The target is hydrogenase maturation protease from Cyanophyceae.

Target sequence (residues cited without a prefix): MKDEKLQTTKLTSFLVIGYGNQLRGDDGIGPQVAEAVEQWNLPQIQVKSLHQLTPELADDLAKVDCAIFVDAWMTESSDFSGVKVEKIEPVSAGNLLLGHASNPRSLLAIALTLYGNSPQSWLISVPGINFEFSDRLSPSAETGVKAALEQIQRLISPEII

Starting antibody Fv (heavy chain H: and light chain L:, each numbered sequentially): VH: QVQLVESGPGLVQPSQSLSITCTVSGFSLTDYDVHWVRQSPGKGLEWLGVIRNNGATFYNAAFISRLSITKDNSKSQVFFKMNSLQPNDTAVYYCDRGLTESDPENYWGQGTLVTVSA VL: DVLMTQSPLSLPVSLGDQASISCRSSQTLLGVFGTNYLEWYLQKPGQSPKLLIYKASNRAYGVPDRFSGSGSGTDFTLKISRVEAEDLGVYYCFQSFLWPATFGGGTKLEIK

Computed backbone of the complex, before any changes:
């Protein structure tokens, strides 16, 4: 894989990070999206399915052109209203020194500060309604996983209908 | 009613920078991508890069070290800047509106000729 | 980059003939949801390129049904069932699946 990346240096590289606790119902959305993207077997895409973000990811982030973070957010509405796709930037270096919890913007700042590079990045936030102990997604969360996958396809490819 | 118009300098000296403005009307830059393409007699059509509705940019690898695309959504303008021009950069430069699922119609500007002379 | 190879480079025809233009990509253009991200453009002399076909086989608005696109994955074909004078020009294929997007080298359709 790494030798193949050198042979395909012209392709834009992506890191997809889905995070959340898969034993807490709809908090499993991020990891499930990541695992589905991994099955696409696209050589320009690296995937990480994680319980939580960690500072070590900064090294991986510094090595790609683009990053996509996927998580769940809690809503009380059972009506699916779509996923939110937000382009994100690193926090300022001053805010990083204030010890923010590990989150996408802080990780981007760590990548920039330590390795001199930070990818173009997006956060995809999928609404979840059930965060109790369960290894199953709610039906609306399953719809959200499909919507997130569609948004990821749009990000990794030039604009198409 | 959708329109894109390229405005550029025409003549550029070698090693100088090229700046082209694409002014759009009939659609919002927050809804559509704008692509840049050039055409020269020796190389046909070359895709140069894009600025997406959300502000992301992607560039042809051959140009990434010297190309910058930006936009101002409120002015309906997209800005193309390319540094270090050489005679083989002589071409017609186009901006074009990307397709969407709800609007699969293709619109290109008329193009602007840029000549790089010695 | 995804290399887009067109053949033939030049295609002389008589009016009323069928014409067939080939485009081959160095990597699959078939997306994970079953879409082939392949477009065809026609450029007439003195004009900007105009979209003919998107997603390999869908005709753009206003394109006559004598134009048809086919193929999947790495091999694609544009056919013109009855060539008319207004069809003359240079045809380009274009992939929009992988960044950076790329054009083919073009096929000139011209009268014998």
């Amino acid at each position: 894989m790494k030798d193949e990346k050198l042979q395909t240096t012209k392709l834009t590289s992506f890191l997809v990070i889905g995070y959340g606790n898969q034993l807490r119902g709809d908090d499993g959305i991020g990891p499930q999206v990541a695992e589905a993207v991994e099955q696409w077997n696209l050589p320009q895409i690296q995937v990480k399915s994680l319980h939580q973000l960690t500072p070590e990811l900064a090294d991986d982030l510094a090595k790609v052109d683009c990053a996509i973070f996927v998580d769940a957010w809690m809503t009380e509405s059972s009506d699916f209203s779509g996923v939110k796709v937000e382009k994100i930037e690193p926090v300022s270096a001053g805010n990083l020194l204030l010890g923010h919890a590990s989150n996408p913007r802080s990780l981007l700042a760590i990548a920039l500060t330590l390795y001199g590079n930070s990818p173009q990045s997006w956060l995809i936030s999928v609404p979840g309604i059930n965060f109790e102990f369960s290894d199953r997604l709610s039906p609306s969360a399953e719809t959200g996983v499909k919507a997130a996958l569609e948004q990821i396809q749009r990000l990794i490819s030039p604009e198409i209908i | 009613q959708v329109q894109l118009v390229e405005s550029g300098p025409g003549l550029v000296q070698p090693s100088q920078s090229l700046s082209i403005t694409c002014t759009v009307s009939g659609f919002s830059l927050t809804d559509y991508d704008v692509h840049w393409v050039r055409q020269s007699p020796g190389k046909g059509l070359e895709w140069l890069g894009v600025i997406r509705n959300n502000g992301a940019t992607f560039y042809n690898a051959a140009f990434i070290s010297r190309l910058s695309i930006t936009k101002d959504n409120s002015k309906s303008q997209v800005f193309f800047k390319m540094n270090s021009l050489q005679p083989n950069d002589t071409a017609v430069y186009y901006c074009d509106r990307g397709l969407t699922e709800s609007d699969p119609e293709n619109y290109w500007g008329q193009g602007t000729l840029v000549t790089v002379s010695a | 980059d995804v290399l887009m190879t067109q053949s033939p480079l030049s295609l002389p025809v008589s009016l009323g003939d069928q014409a067939s233009i080939s485009c081959r990509s160095s990597q699959t253009l078939l997306g994970v949801f079953g879409t082939n991200y392949l477009e065809w453009y026609l450029q007439k002399p003195g004009q900007s390129p105009k979209l003919l076909i998107y997603k390999a086989s869908n005709r753009a608005y206003g394109v006559p049904d004598r134009f048809s696109g086919s193929g999947s994955g790495t091999d694609f074909t544009l056919k013109i069932s009855r060539v008319e004078a207004e069809d003359l020009g240079v045809y380009y294929c274009f992939q929009s699946f992988l960044w950076p997007a790329t054009f083919g080298g073009g096929t000139k359709l011209e009268i014998k």

All structures and effects on binding are computed predictions, not measurements.

## Mutant 1: position L:100

Engineered into the starting design, P to L at position L:100 is predicted to loosen binding. The proline, in CDR-L3, only grazes target K10, and with leucine the antibody cannot be placed reliably. So faint a contact hardly explains the loss, though proline's rigid ring may help shape the loop. The starting design remains the current lead.

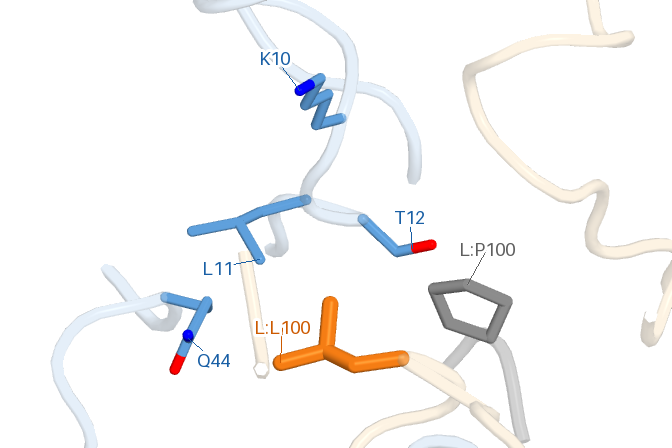
P to L at position L:100, with the old side chain gray, the new one orange, and target K10, L11, T12 and Q44 blue. Here and below, any dashes link polar atoms that lie close in one sampled model; the text goes by what most predictions agree on, which may be fewer bonds.

## Mutant 2: position H:54

If N to D at position H:54 were made, binding would be expected to improve greatly. The CDR-H2 asparagine merely brushes target K87, W122 and L155, whereas aspartate rests against K87 and hydrogen-bonds to W122. Nearby H:A56 also reaches K87, although H:R52 loses its hydrogen bond to the target's S157 backbone. A carboxylate plausibly suits these strands, which offer a positive lysine and an indole hydrogen-bond donor. This mutant becomes the current lead.

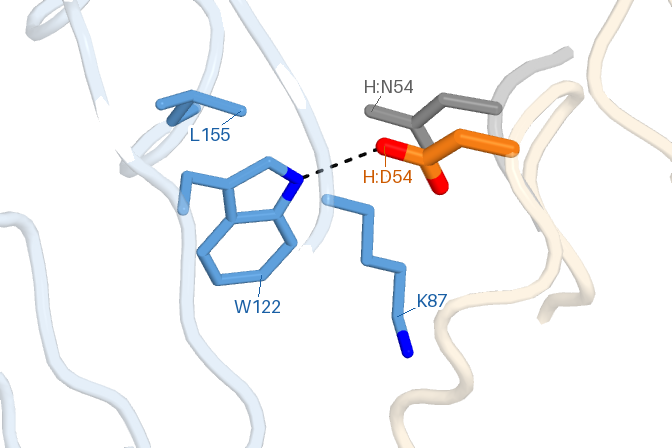
N to D at position H:54, with target K87, W122 and L155.

## Mutant 3: position L:32

V to I at position L:32 is modelled as neutral for binding, relative to the current lead. Both side chains lean from CDR-L1 onto target W40, and isoleucine adds a backbone hydrogen bond to Q153. Valine seems to supply enough hydrophobic surface already, and it stays.

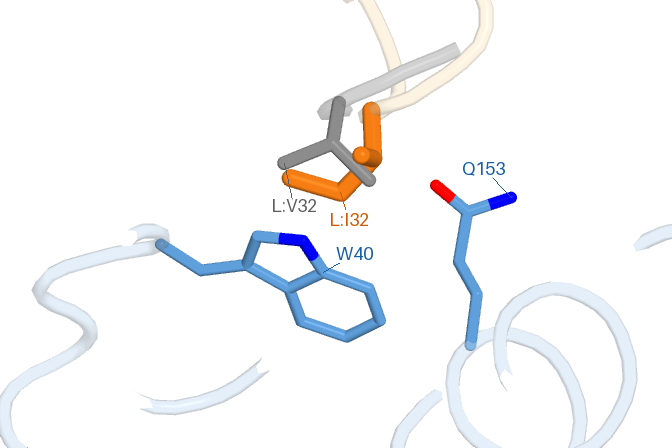
V to I at position L:32, with target W40 and Q153.

## Mutant 4: position H:52

R to Y at position H:52, compared with the current lead, is predicted to reduce affinity sharply. The CDR-H2 arginine hydrogen-bonds to the backbone of target R154, near the end of a helix. The mutant has no dependable bound arrangement. A stiff, neutral ring may be a poor substitute for a flexible, positive donor that can reach backbone carbonyls. Arginine is retained.

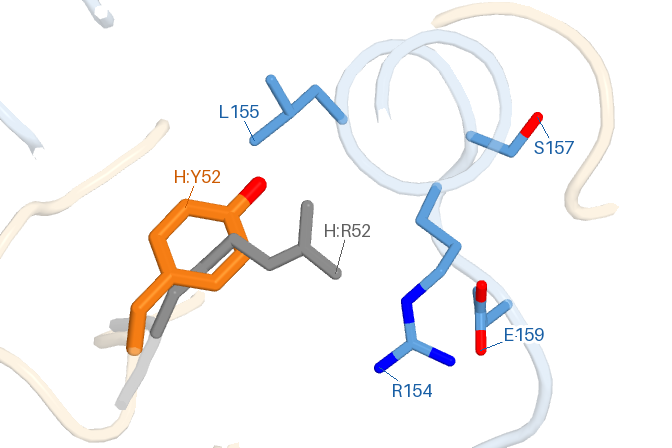
R to Y at position H:52, overlaid on the current lead's pose, with target R154, L155, S157 and E159.

## Mutant 5: position L:33

Taken on its own, F to H at position L:33 appears in the prediction to disfavor binding. This CDR-L1 phenylalanine lies along a target helix, across L149, E150 and Q153, while histidine keeps only E150. The smaller, more polar ring probably covers the helix's nonpolar atoms less well. The change is dropped.

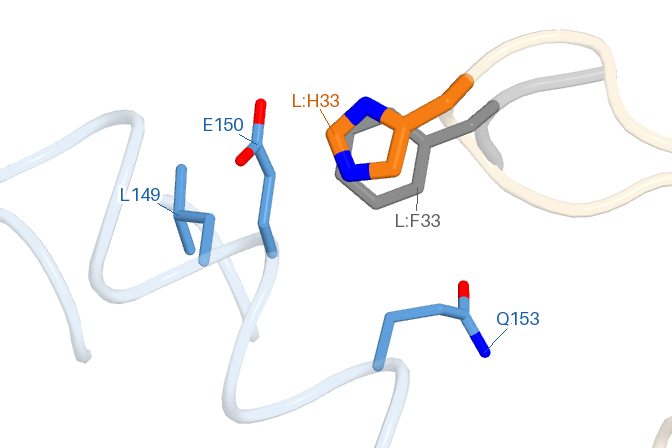
F to H at position L:33, with target L149, E150 and Q153.

## Mutant 6: position H:55

Built into the current lead, G to Q at position H:55 is predicted to preserve binding. The CDR-H2 glycine skims target K87, and glutamine finds no lasting partner. Elsewhere, H:F58 loses contact with target F14. There seems to be room for a side chain here but little for it to gain, and glycine stays.

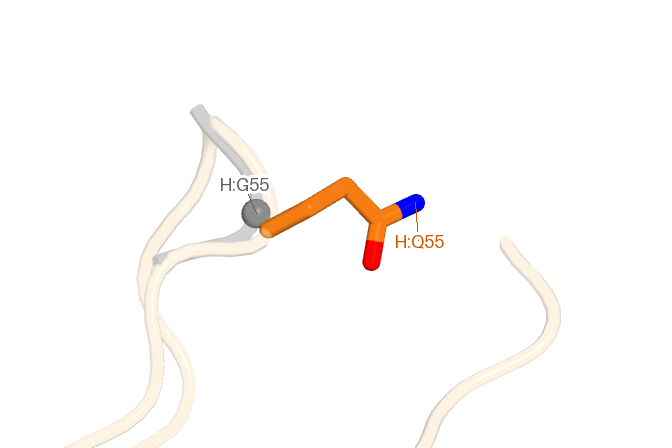
G to Q at position H:55, with no target residue near enough to draw.

## Mutant 7: position L:101

If A to W at position L:101 were made, binding would be expected to suffer. Either residue meets target P158 from CDR-L3. With tryptophan, however, L:W99 loses target S157, and contact with target E159 passes from L:S96 to L:Y37. The bulky ring may disturb the fit of its neighbors against this target loop. Alanine is kept.

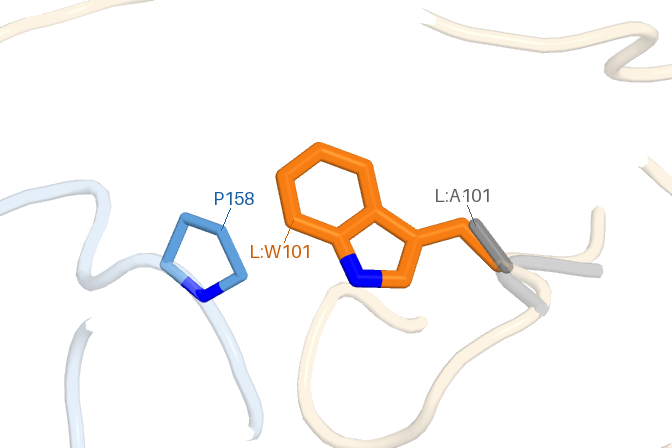
A to W at position L:101, with target P158.

## Mutant 8: position H:96

D to Y at position H:96 is likely, by prediction, to be neutral for binding. At the base of CDR-H3, aspartate has only a glancing contact with target I161, and tyrosine an equally faint one with E159. H:R52 gains hydrogen bonds to the target backbone at S157 and P158, while H:F58 loses target F14. These shifts may offset each other, and the current lead stands.

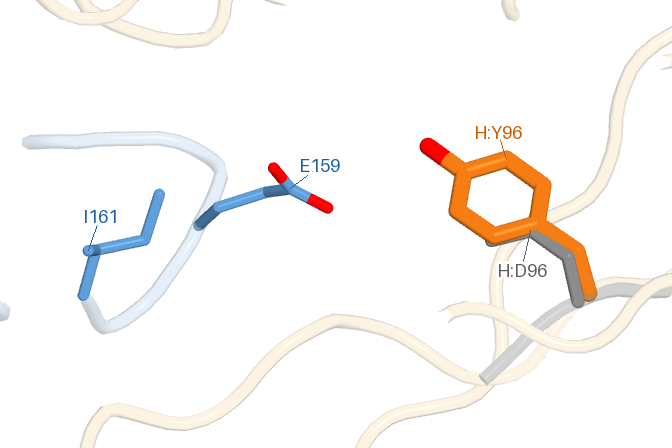
D to Y at position H:96, with target E159 and I161.

## Mutant 9: position H:33

D to N at position H:33, compared with the current lead, is predicted to enhance affinity. Neither residue makes a sustained target contact from this CDR-H1 site. Elsewhere, L:P100 gains target L11, while L:S96 loses E159 and L:W99 loses its packing against T12. These contacts do not clearly explain the gain, though shedding a negative charge might ease the approach of the target's E159 region. The mutant becomes the current lead, carrying H:D54 and H:N33.

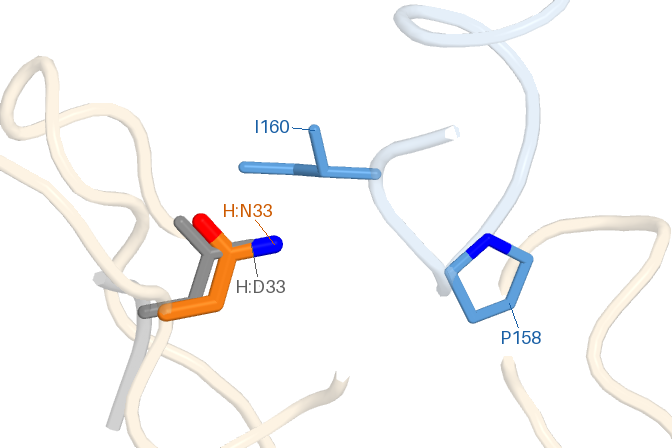
D to N at position H:33, with target P158 and I160.

## Mutant 10: position L:97

By itself, F to H at position L:97 appears to disfavor modelled binding. Both residues hydrogen-bond through the CDR-L3 backbone to target S157. The mutant even adds target contacts: L:V32 with Q153, L:Y37 with E159, and a backbone hydrogen bond between L:S96 and E159. The contacts therefore leave the loss unexplained. Phenylalanine stays.

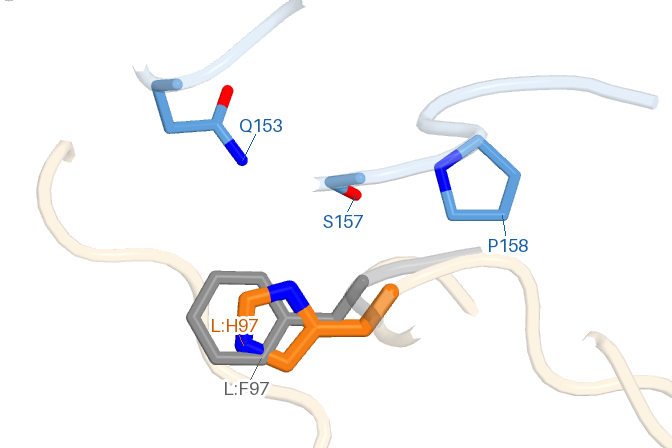
F to H at position L:97, with target Q153, S157 and P158.

## Mutant 11: position H:56

Engineered into the current lead, A to D at position H:56 is predicted to loosen binding severely. The CDR-H2 alanine nestles against target K87 and W122. Aspartate forms a salt bridge with K87 and a hydrogen bond to W122, but H:D54 loses both partners and H:F58 loses target T12. New hydrogen bonds from H:R52 and L:W99 to the target backbone at R154 and I156 do not compensate. The neighboring aspartates probably compete for the same site, and the change is discarded.

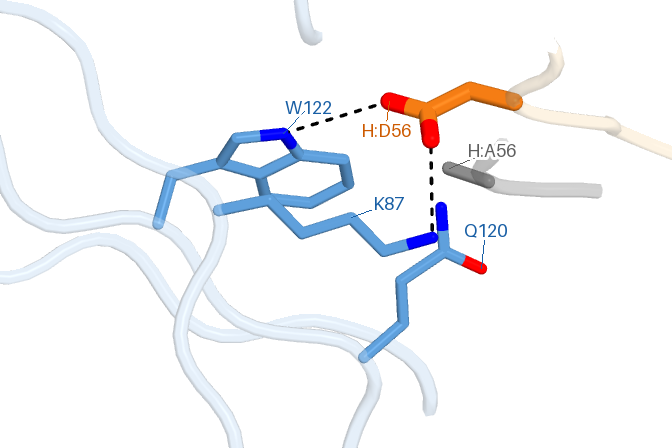
A to D at position H:56, with target K87, Q120 and W122.

## Mutant 12: position L:27

If Q to I at position L:27 were made, predicted binding would be essentially untouched. The CDR-L1 glutamine just reaches target L11, and isoleucine holds no stable contact, although L:L98 picks up target Q44. The position seems peripheral, and the current lead is unchanged.

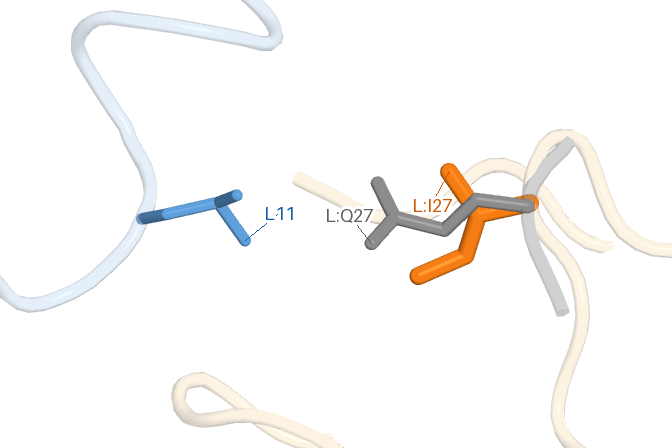
Q to I at position L:27, with target L11.

## Mutant 13: position L:98

L to D at position L:98 is expected to be highly detrimental to binding, relative to the current lead. The CDR-L3 leucine sits against target L11, whereas aspartate only brushes Q44 and P158. L:P100 also loses target L11, and L:Y37 loses Q153. A charged group probably breaks up the small hydrophobic cluster around L11. Leucine is retained.

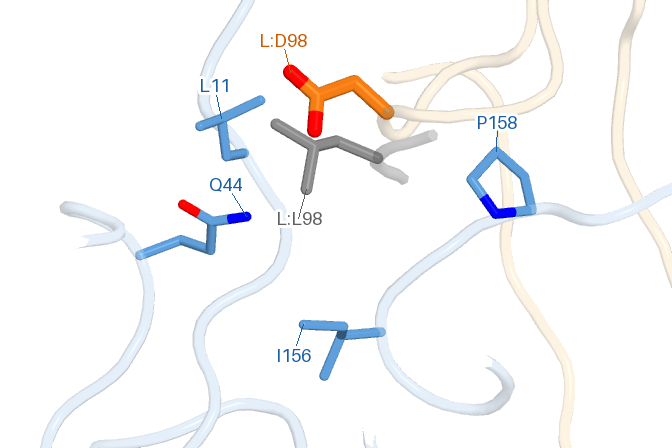
L to D at position L:98, with target L11, Q44, I156 and P158.

## Mutant 14: position L:97

F to D at position L:97, compared with the current lead, is predicted to reduce affinity greatly. Phenylalanine makes the backbone hydrogen bond to target S157, but the aspartate mutant's placement is too uncertain to assign contacts. Since histidine also fares worse here, a large nonpolar side chain may help support CDR-L3. The change is not kept.

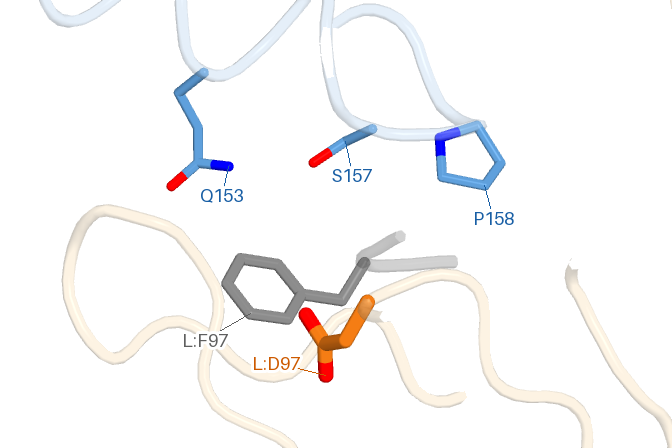
F to D at position L:97, overlaid on the current lead's pose, with target Q153, S157 and P158.

## Resulting design

The best design combines N to D at position H:54 with D to N at position H:33. It is predicted to bind far better than the start, with a confidently modelled interface.

Final sequence: VH: QVQLVESGPGLVQPSQSLSITCTVSGFSLTDYNVHWVRQSPGKGLEWLGVIRNDGATFYNAAFISRLSITKDNSKSQVFFKMNSLQPNDTAVYYCDRGLTESDPENYWGQGTLVTVSA VL: DVLMTQSPLSLPVSLGDQASISCRSSQTLLGVFGTNYLEWYLQKPGQSPKLLIYKASNRAYGVPDRFSGSGSGTDFTLKISRVEAEDLGVYYCFQSFLWPATFGGGTKLEIK

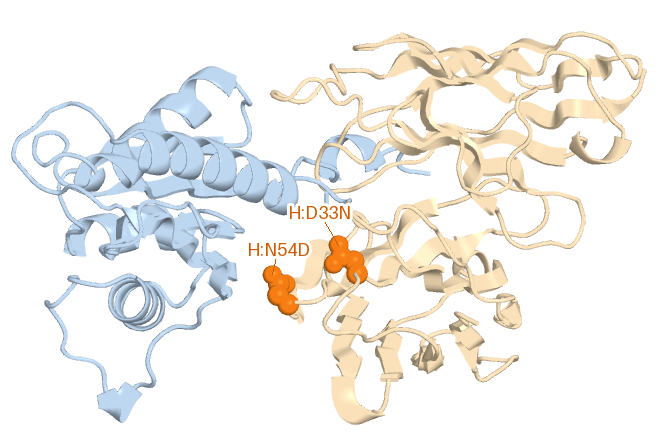
The final complex, with the target pale blue, the binder pale orange, and side chains that differ from the start as orange spheres.

## What the predictions favor

CDR-H2 covers the target's strands. The predictions favor aspartate at H:54 and a small, uncharged neighbor at H:56, both facing target K87 and W122. Arginine is strongly preferred to tyrosine at H:52, although it holds no steady contact in the final model.

The light chain favors hydrophobic side chains: valine or isoleucine at L:32 against target W40, phenylalanine at L:33 against L149 and E150, leucine and proline at L:98 and L:100 against L11, and compact alanine at L:101 against P158. Phenylalanine is also preferred at L:97. The aromatic residues H:F58 and L:W99 both engage target T12 and F14 and look central, though neither is varied.

Outside direct contact, asparagine is favored over aspartate at H:33. The predictions argue against a competing acid at H:56, bulk at L:101, and polar or charged replacements at L:33, L:97 and L:98, even when a change adds contacts.